A tryptophan, the only aromatic residue at the site, lay at one end of a largely helical surface rich in acidic and polar side chains. That surface belonged to the target, a Tctex-type dynein light chain from Pythiaceae, and the binder was an antibody Fv. Structures and binding outcomes alike came from a model's predictions, and none was measured.

Target sequence: MPHNTKDFDFPLLKSDVTQIVQETVLSTLEGNAYDHKKVNDWTTTVAASCVDDLQKLSMNFKYIVTCFVRQRKGAGLELHSSSYWDEKTDGACIVSWENPTMSVVVSVYGIAITSSS

Starting design: VH: EVKLDETGGGLVQPGRPMKLSCVASGFEFNMSKMNWVRQSPEKGLEWVAQIKTRARRSETYYSDSVKGRFTISRDDSKSSVYLQMNNLRAEDMGIYYCTSETGHIEYWGQGTLVTVSA VL: DVVMTQTPLSLPVSLGDQASISCRSSQSVLSGGVNNLLHWYLQKPGQSPKLLIYKASNRFSGVPDRFSGSGSGTDFTLKISRVEAEDLGVYFCSQSVKVPLTFGGGTKLEIK

A model of the two together, with the target as the first chain:
């Protein structure tokens, strides 16, 4: 039921999504140094917490959240994604964060649940 | 460099209202949850109220001792948080601190004294 | 509510001594299996509280390395390796795992 296209327009949520992701990354990782034994738990926690919080923000989207954490050792990283979706309603939000020992990239993809009709 | 400046405290009679204000600077106010915490000799440090960020719909939470009487609010355009206190009681006396929180309370203001006396 | 219990209530020391303060929570403060949301604050005479240690063991910016925090789950310790005059005041532990945020009763660090 596409009553109001604003309710199903992920790009309109980007500033709120960015803030939720930044808050989640800070609450999970601030003050932590890169730790190979813990990084799997950290990435799992960030991604799961983001999905839960985004669902509370809006139930009108399916969400995919990915969380990359890498040790800062000077190696380059290039991330790219491509999508086949509805450019009017669907979108992505990419949030970067870093501290002295690690770099973090969180990608959020929001896909409108409702039919485009 | 971070500053949280509380104002609005003073002497008030029981049953009367009072409004506290806090102006923040030196950090990204819109990214921070804000709390009021009070301190008294009898109870020590006691959390009073919290308001979340705009991304979290500025949701509010209150301790049971003030629920229904106090209202926390924020104005991100003024980097300010407020506490409207209605029907004040003797047990509400103390120093009220404005605090910023990003997973833990990080910064505290200097406090403003609230005295409730007949 | 998560009850925070500090011991001792008063800790008299001589300058240069080591000091140790304990905090116990009534419930685990481990969030998501990854972070102990247990924090330490110092309130110097006539001042508001200031953050010392967050997430059990992380020193806040500008906090000297003579302060260290340890523990997990429900039992936590703050240590000061060599007490200086500027360290005197009341120390509080706090949890931020759930609302209401709760604080310990405080430990007064004072000169013998």
């Amino acid at each position: 039921m596409p009553h109001n296209t604003k309710d199903f327009d992920f790009p309109l949520l980007k500033s709120d999504v960015t803030q939720i992701v930044q808050e989640t990354v800070l609450s999970t990782l601030e003050g932590n140094a890169y730790d190979h034994k813990k990084v799997n738990d950290w990435t799992t926690t960030v991604a799961a917490s983001c999905v839960d919080d985004l669902q509370k923000l809006s139930m009108n989207f399916k969400y995919i959240v990915t969380c990359f954490v890498r040790q800062r050792k000077g190696a380059g990283l290039e991330l790219h994604s491509s999508s086949y979706w509805d450019e009017k309603t669907d979108g992505a939000c990419i949030v970067s964060w870093e501290n002295p020992t690690m770099s973090v990239v969180v990608s959020v993809y929001g896909i409108a649940i409702t039919s485009s009709s | 460099e971070v500053k949280l400046d509380e104002t609005g405290g003073g002497l008030v009679q029981p049953g009367r209202p009072m409004k506290l204000s806090c102006v923040a600077s030196g950090f990204e106010f819109n990214m921070s949850k804000m709390n009021w915490v009070r301190q008294s000799p009898e109870k020590g440090l006691e959390w009073v109220a919290q308001i979340k960020t705009r991304a979290r719909r500025s949701e509010t939470y209150y301790s049971d001792s003030v629920k229904g009487r106090f209202t926390i609010s924020r104005d991100d355009s003024k980097s300010s948080v407020y506490l409207q206190m209605n029907n004040l009681r003797a047990e509400d006396m103390g120093i009220y601190y404005c605090t910023s929180e990003t997973g833990h309370i990080e910064y505290w203001g200097q406090g403003t004294l609230v005295t409730v006396s007949a | 509510d998560v009850v925070m219990t500090q011991t001792p209530l008063s800790l008299p020391v001589s300058l240069g001594d080591q000091a140790s303060i304990s905090c116990r929570s009534s419930q685990s403060v481990l969030s998501g299996g990854v972070n102990n949301l247990l924090h330490w604050y110092l309130q110097k005479p006539g001042q508001s509280p200031k953050l010392l240690i967050y997430k059990a063991s992380n020193r806040f910016s500008g906090v000297p390395d003579r302060f260290s925090g340890s523990g997990s789950g429900t039992d936590f310790t703050l240590k000061i390796s060599r007490v200086e005059a500027e360290d005197l005041g009341v120390y509080f532990c706090s949890q931020s795992v759930k609302v209401p945020l709760t604080f310990g009763g405080g430990t007064k660090l004072e000169i013998k």

Numbering runs sequentially along each chain, without a standard antibody scheme. Below, "heavy" and "light" always mark antibody residues. Each step was compared with the incumbent, the best design up to that point.

## Step 1: heavy 57 and light 32

Changing R to I at heavy position 57, with G to N at light position 32, gave a poorer predicted binder. Heavy R57, in CDR-H2, had formed a salt bridge with target D16, while light G32, in CDR-L1, only grazed target T45. The variant could not be placed reliably. Isoleucine cannot pair with a carboxylate, but either change could have been responsible.

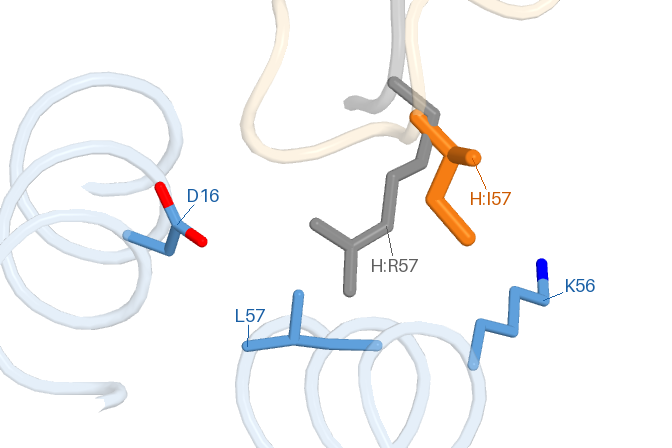
R to I at heavy position 57 near target D16, K56 and L57, with the old side chain gray, the new one orange and target residues blue. Throughout, dashed lines are the polar contacts of just the one model drawn; the text goes by what most predictions agree on, which may be fewer bonds.

## Step 2: heavy 54

The predicted effect of R to S at heavy position 54 was strongly negative. This CDR-H2 arginine had also made a salt bridge with target D16. Serine is short and neutral, so the lost charge pairing may have mattered, although the model offered no dependable arrangement to inspect.

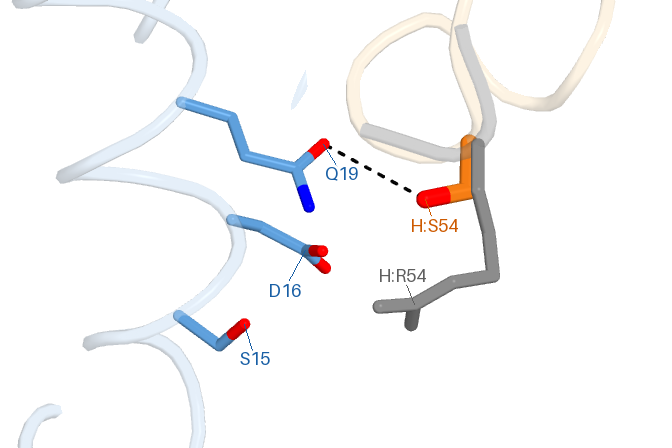
R to S at heavy position 54, beside target S15, D16 and Q19.

## Step 3: heavy 56 and light 32

R to F at heavy position 56, together with G to E at light position 32, was far inferior by the score. Heavy R56 had rested against target I20 and D53 and formed salt bridges with target E23 and D53. Phenylalanine can supply packing but no charge, and the glutamate added acid near an already acidic surface. With the variant's position uncertain, these explanations could not be separated.

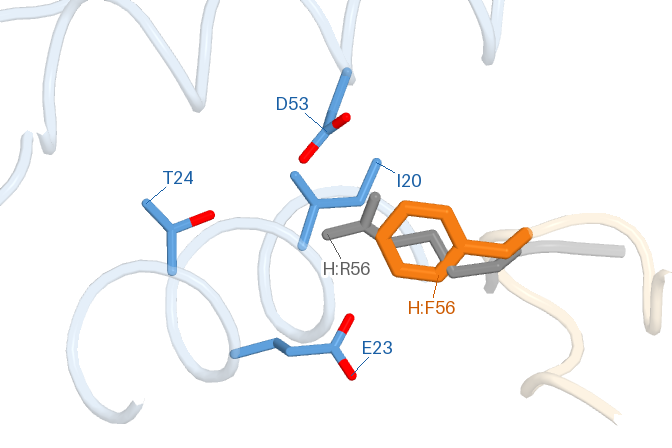
R to F at heavy position 56, with target I20, E23, T24 and D53.

## Step 4: light 35

N to L at light position 35 produced a better predicted binder, which became the incumbent. The CDR-L1 asparagine had hydrogen-bonded to the backbone of target T28, and leucine packed against that residue instead. Light Y54 lost its packing on target E30. A surface hydrogen bond competes with water, so nonpolar contact with the threonine may have been worth more.

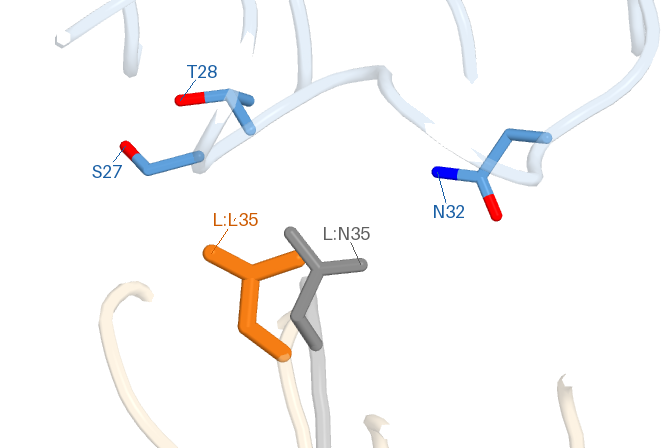
N to L at light position 35, near target S27, T28 and N32.

## Step 5: light 34 and 54

Combining V to F at light position 34 with Y to F at light position 54 had a large negative predicted effect. Light V34 had leaned on target D41, and the framework residue light Y54 had brushed target E30 and G31. No trustworthy complex emerged. Crowding at light 34 and loss of the tyrosine hydroxyl were both possible causes.

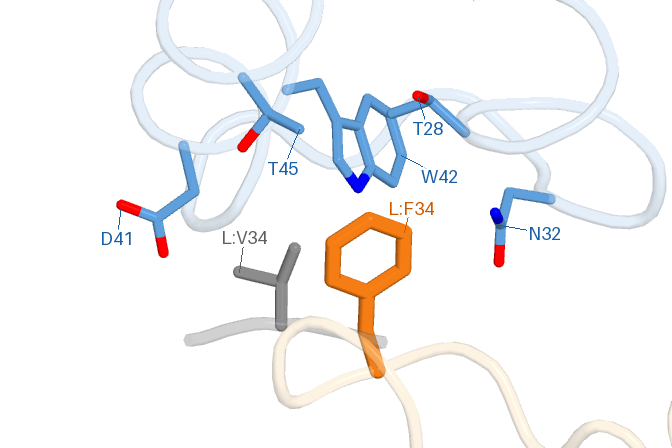
V to F at light position 34, among target T28, N32, D41, W42 and T45.

## Step 6: heavy 31 and 57

With M to I at heavy position 31 and R to G at heavy position 57, the design was a much poorer predicted binder. Heavy M31, in CDR-H1, had lain against target Q19 and Q22, and heavy R57 had paired with target D16. The new binding geometry was unresolved. Isoleucine is less adaptable than methionine, and glycine removes the charge while loosening the loop, so either could have hurt.

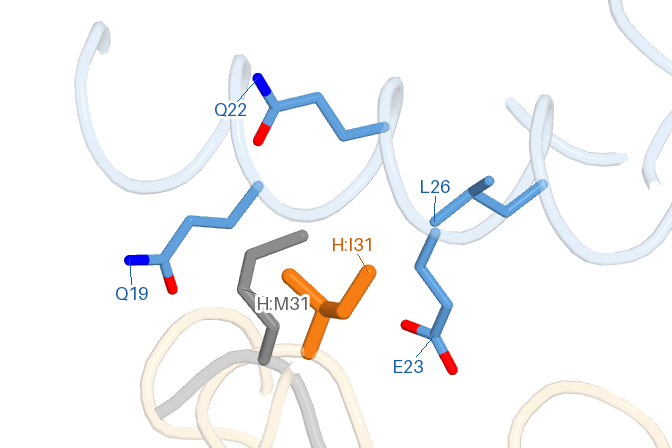
M to I at heavy position 31, alongside target Q19, Q22, E23 and L26.

## Step 7: heavy 103

G to S at heavy position 103 was superior by the score and was carried forward. The CDR-H3 glycine had made no consistent contact, whereas serine packed against target S27. Light Y54 also gained a hydrogen bond to target E30. A small side chain plausibly filled unused space, and it may have steadied the loop.

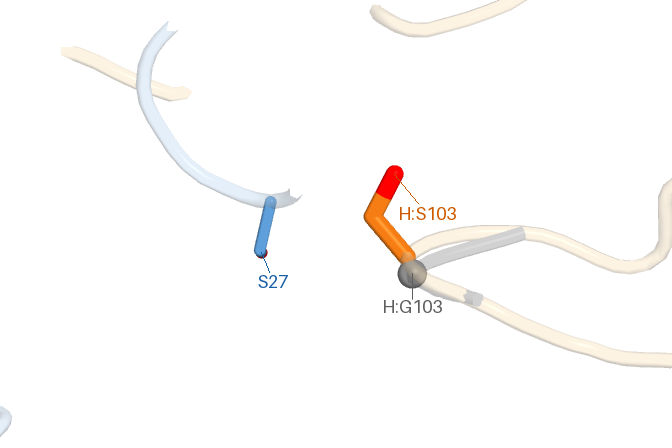
G to S at heavy position 103, facing target S27.

## Step 8: heavy 57

On its own, R to F at heavy position 57 had a strongly negative predicted effect. The salt bridge with target D16 gave way to packing on target L57. Heavy M31 gained packing on target Q22, as did heavy R56 on target D53. This isolated change suggested that extra nonpolar contact could not replace what the arginine provided.

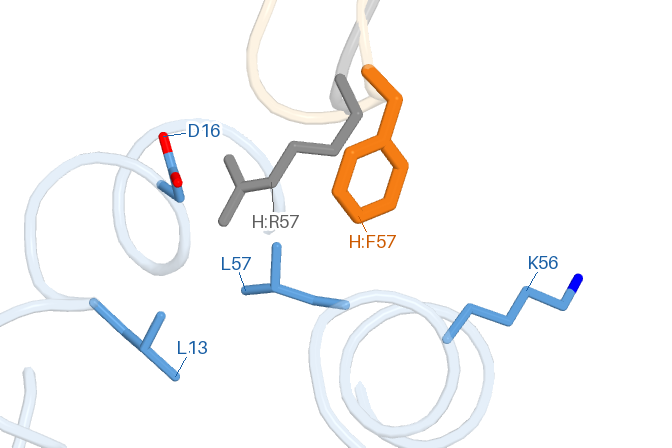
R to F at heavy position 57, with target L13, D16, K56 and L57.

## Step 9: heavy 57 and 103

R to K at heavy position 57, paired with S to T at heavy position 103, was far inferior by the score. The old residues had bridged to target D16 and packed on target S27, respectively, and the model could not settle the variant on the target. Both changes looked conservative. However, lysine lacks arginine's broad hydrogen-bonding head, and threonine adds a branch that might not fit. Neither was tested alone.

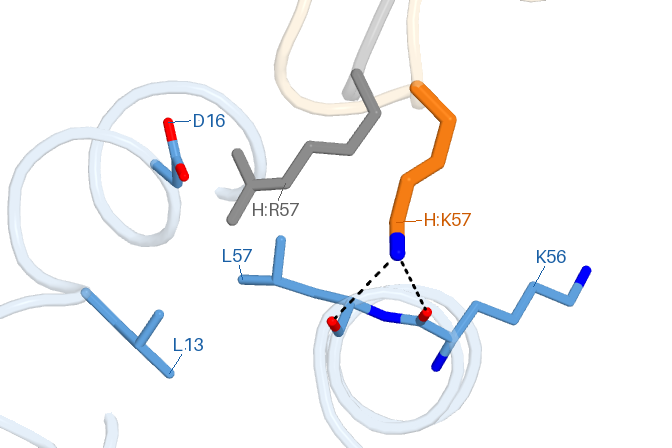
R to K at heavy position 57, near target L13, D16, K56 and L57.

## Step 10: heavy 54

R to H at heavy position 54 yielded a much poorer predicted binder. In this incumbent the arginine had no persistent target contact, and histidine merely skimmed target D16. Heavy M31 gained packing on target Q22 and E23, and heavy R56 on target D53. These contacts did not explain the drop. Since serine had also fared badly, arginine may have contributed longer-range attraction or supported the loop's shape.

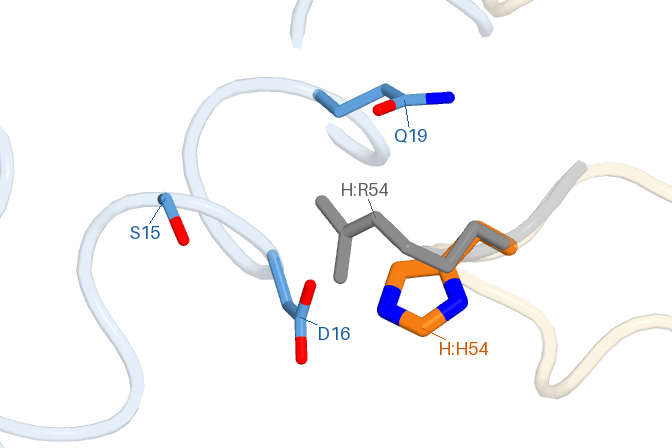
R to H at heavy position 54, beside target S15, D16 and Q19.

## Step 11: heavy 30 and 106

The predicted effect of N to R at heavy position 30, with E to K at heavy position 106, was positive, and both joined the incumbent. Heavy R30, in CDR-H1, kept the backbone hydrogen bond to target Q19 and added one through its side chain. Heavy E106, in CDR-H3, had lacked a stable contact and, in the starting design, had sat near the like-charged target E30. Lysine formed a salt bridge with that glutamate.

Light K55 gained a hydrogen bond to the backbone of target T28, while light Y54 lost its bond to target E30. More positive charge probably suited this acidic site, but neither change could be credited alone.

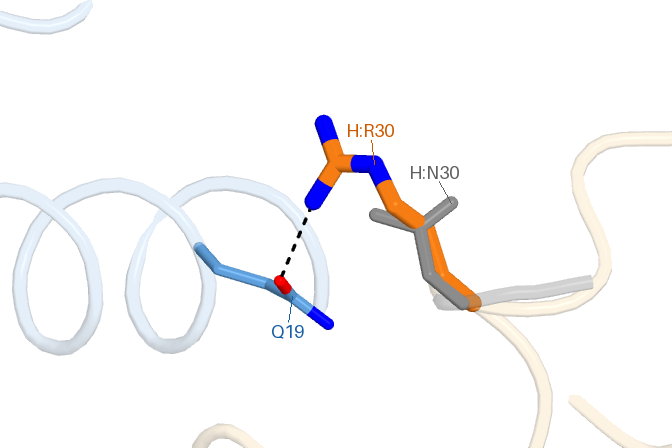
N to R at heavy position 30, next to target Q19.

## Step 12: light 35

L to V at light position 35 was markedly inferior by the score. Leucine had packed on target T28, but valine held no steady contact. Nearby, light V34 gained packing on target T45 and light G32 lost its backbone hydrogen bond to it. Both asparagine and leucine had reached target T28, suggesting that valine was too short.

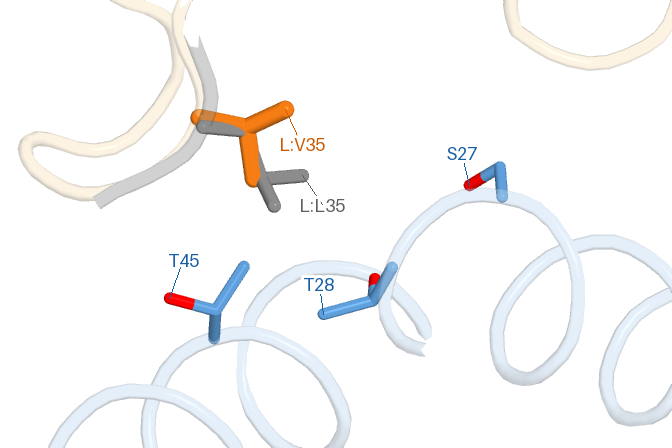
L to V at light position 35, with target S27, T28 and T45.

## Step 13: heavy 31 and light 34

M to L at heavy position 31 and V to N at light position 34 together made a poorer predicted binder. Leucine retained packing on target Q19 and Q22 and extended it to E23. Asparagine traded valine's packing on target D41 and W42 for a hydrogen bond to D41.

The salt bridge with target D16 passed from heavy R57 to heavy R54, and heavy R57 bonded to the backbone of target L57. The backbone bond to target T45 moved from light G32 to light G33. Losing contact with the tryptophan may have been costly, but so many shifts left the cause uncertain.

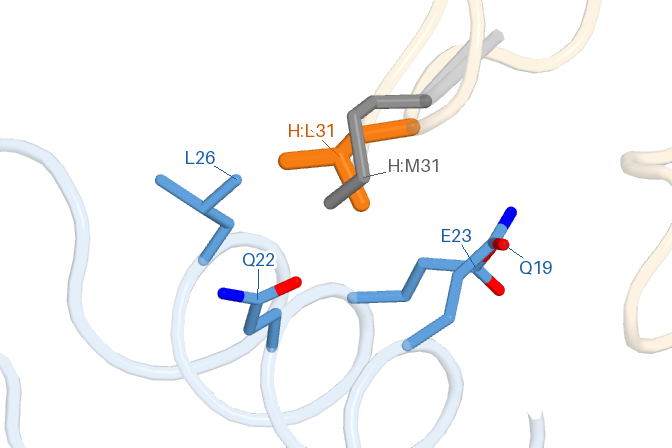
M to L at heavy position 31, alongside target Q19, Q22, E23 and L26.

## Step 14: heavy 55

A to G at heavy position 55 had a large negative predicted effect. The CDR-H2 alanine had nestled against target D16 and Q19, and without it no reliable placement was found. Removing the methyl group probably sacrificed a close fit and may have loosened the loop carrying the neighbouring arginines.

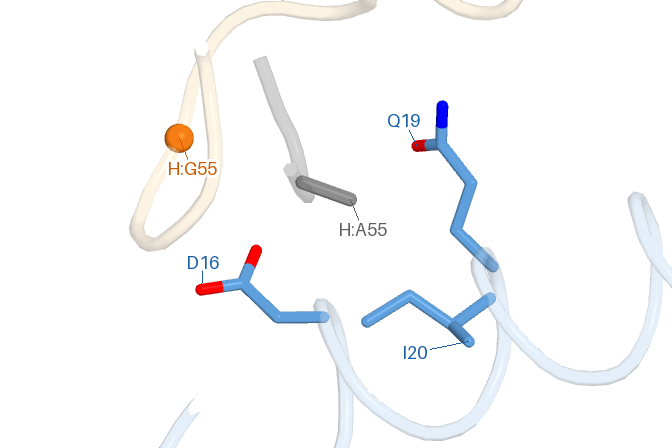
A to G at heavy position 55, with the variant laid onto the earlier design's pose near target D16, Q19 and I20.

## Step 15: light 54

Y to W at light position 54 was essentially neutral by the score, so the incumbent stayed. Tyrosine had packed on target E30 and G31, which tryptophan touched only lightly. The larger ring offered no apparent advantage against this target loop.

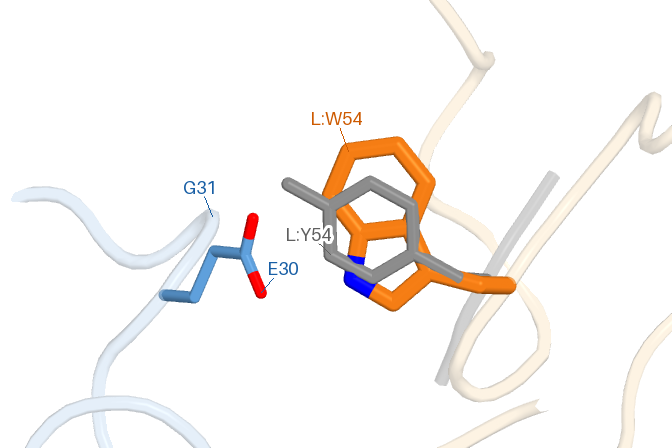
Y to W at light position 54, by target E30 and G31.

## What the predictions favored

The best design came from step 11. It carried N to L at light position 35, G to S at heavy position 103, N to R at heavy position 30 and E to K at heavy position 106. It was a far better predicted binder than the start, with a confidently modelled interface.

Final design: VH: EVKLDETGGGLVQPGRPMKLSCVASGFEFRMSKMNWVRQSPEKGLEWVAQIKTRARRSETYYSDSVKGRFTISRDDSKSSVYLQMNNLRAEDMGIYYCTSETSHIKYWGQGTLVTVSA VL: DVVMTQTPLSLPVSLGDQASISCRSSQSVLSGGVLNLLHWYLQKPGQSPKLLIYKASNRFSGVPDRFSGSGSGTDFTLKISRVEAEDLGVYFCSQSVKVPLTFGGGTKLEIK

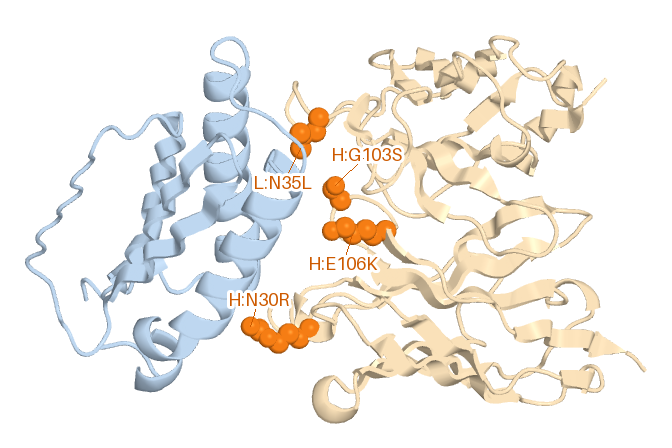
The whole final complex, with the target pale blue, the binder pale orange and side chains that differ from the start as orange spheres.

The predictions favored positive side chains facing the target's acids: heavy R57 at D16, heavy R56 at E23 and D53, and heavy K106 at E30. Arginine was also preferred at heavy 54, despite its intermittent contact. Polar support came from heavy R30 at target Q19, heavy T53 at target E23, light G32 at target T45, and light K55 along the backbone of target S27, T28 and E30.

Packing positions favored a matched size: alanine at heavy 55, serine at heavy 103 and leucine, with its reach to target T28, at light 35. Heavy M31 against target Q19 and Q22, and light V34 against target D41 and W42, were worth keeping, though they were only changed in combinations. Light 54 accepted tyrosine or tryptophan. The predictions argued against replacing the CDR-H2 arginines, shortening heavy 55 or light 35, and assuming that added contacts alone would make a better design.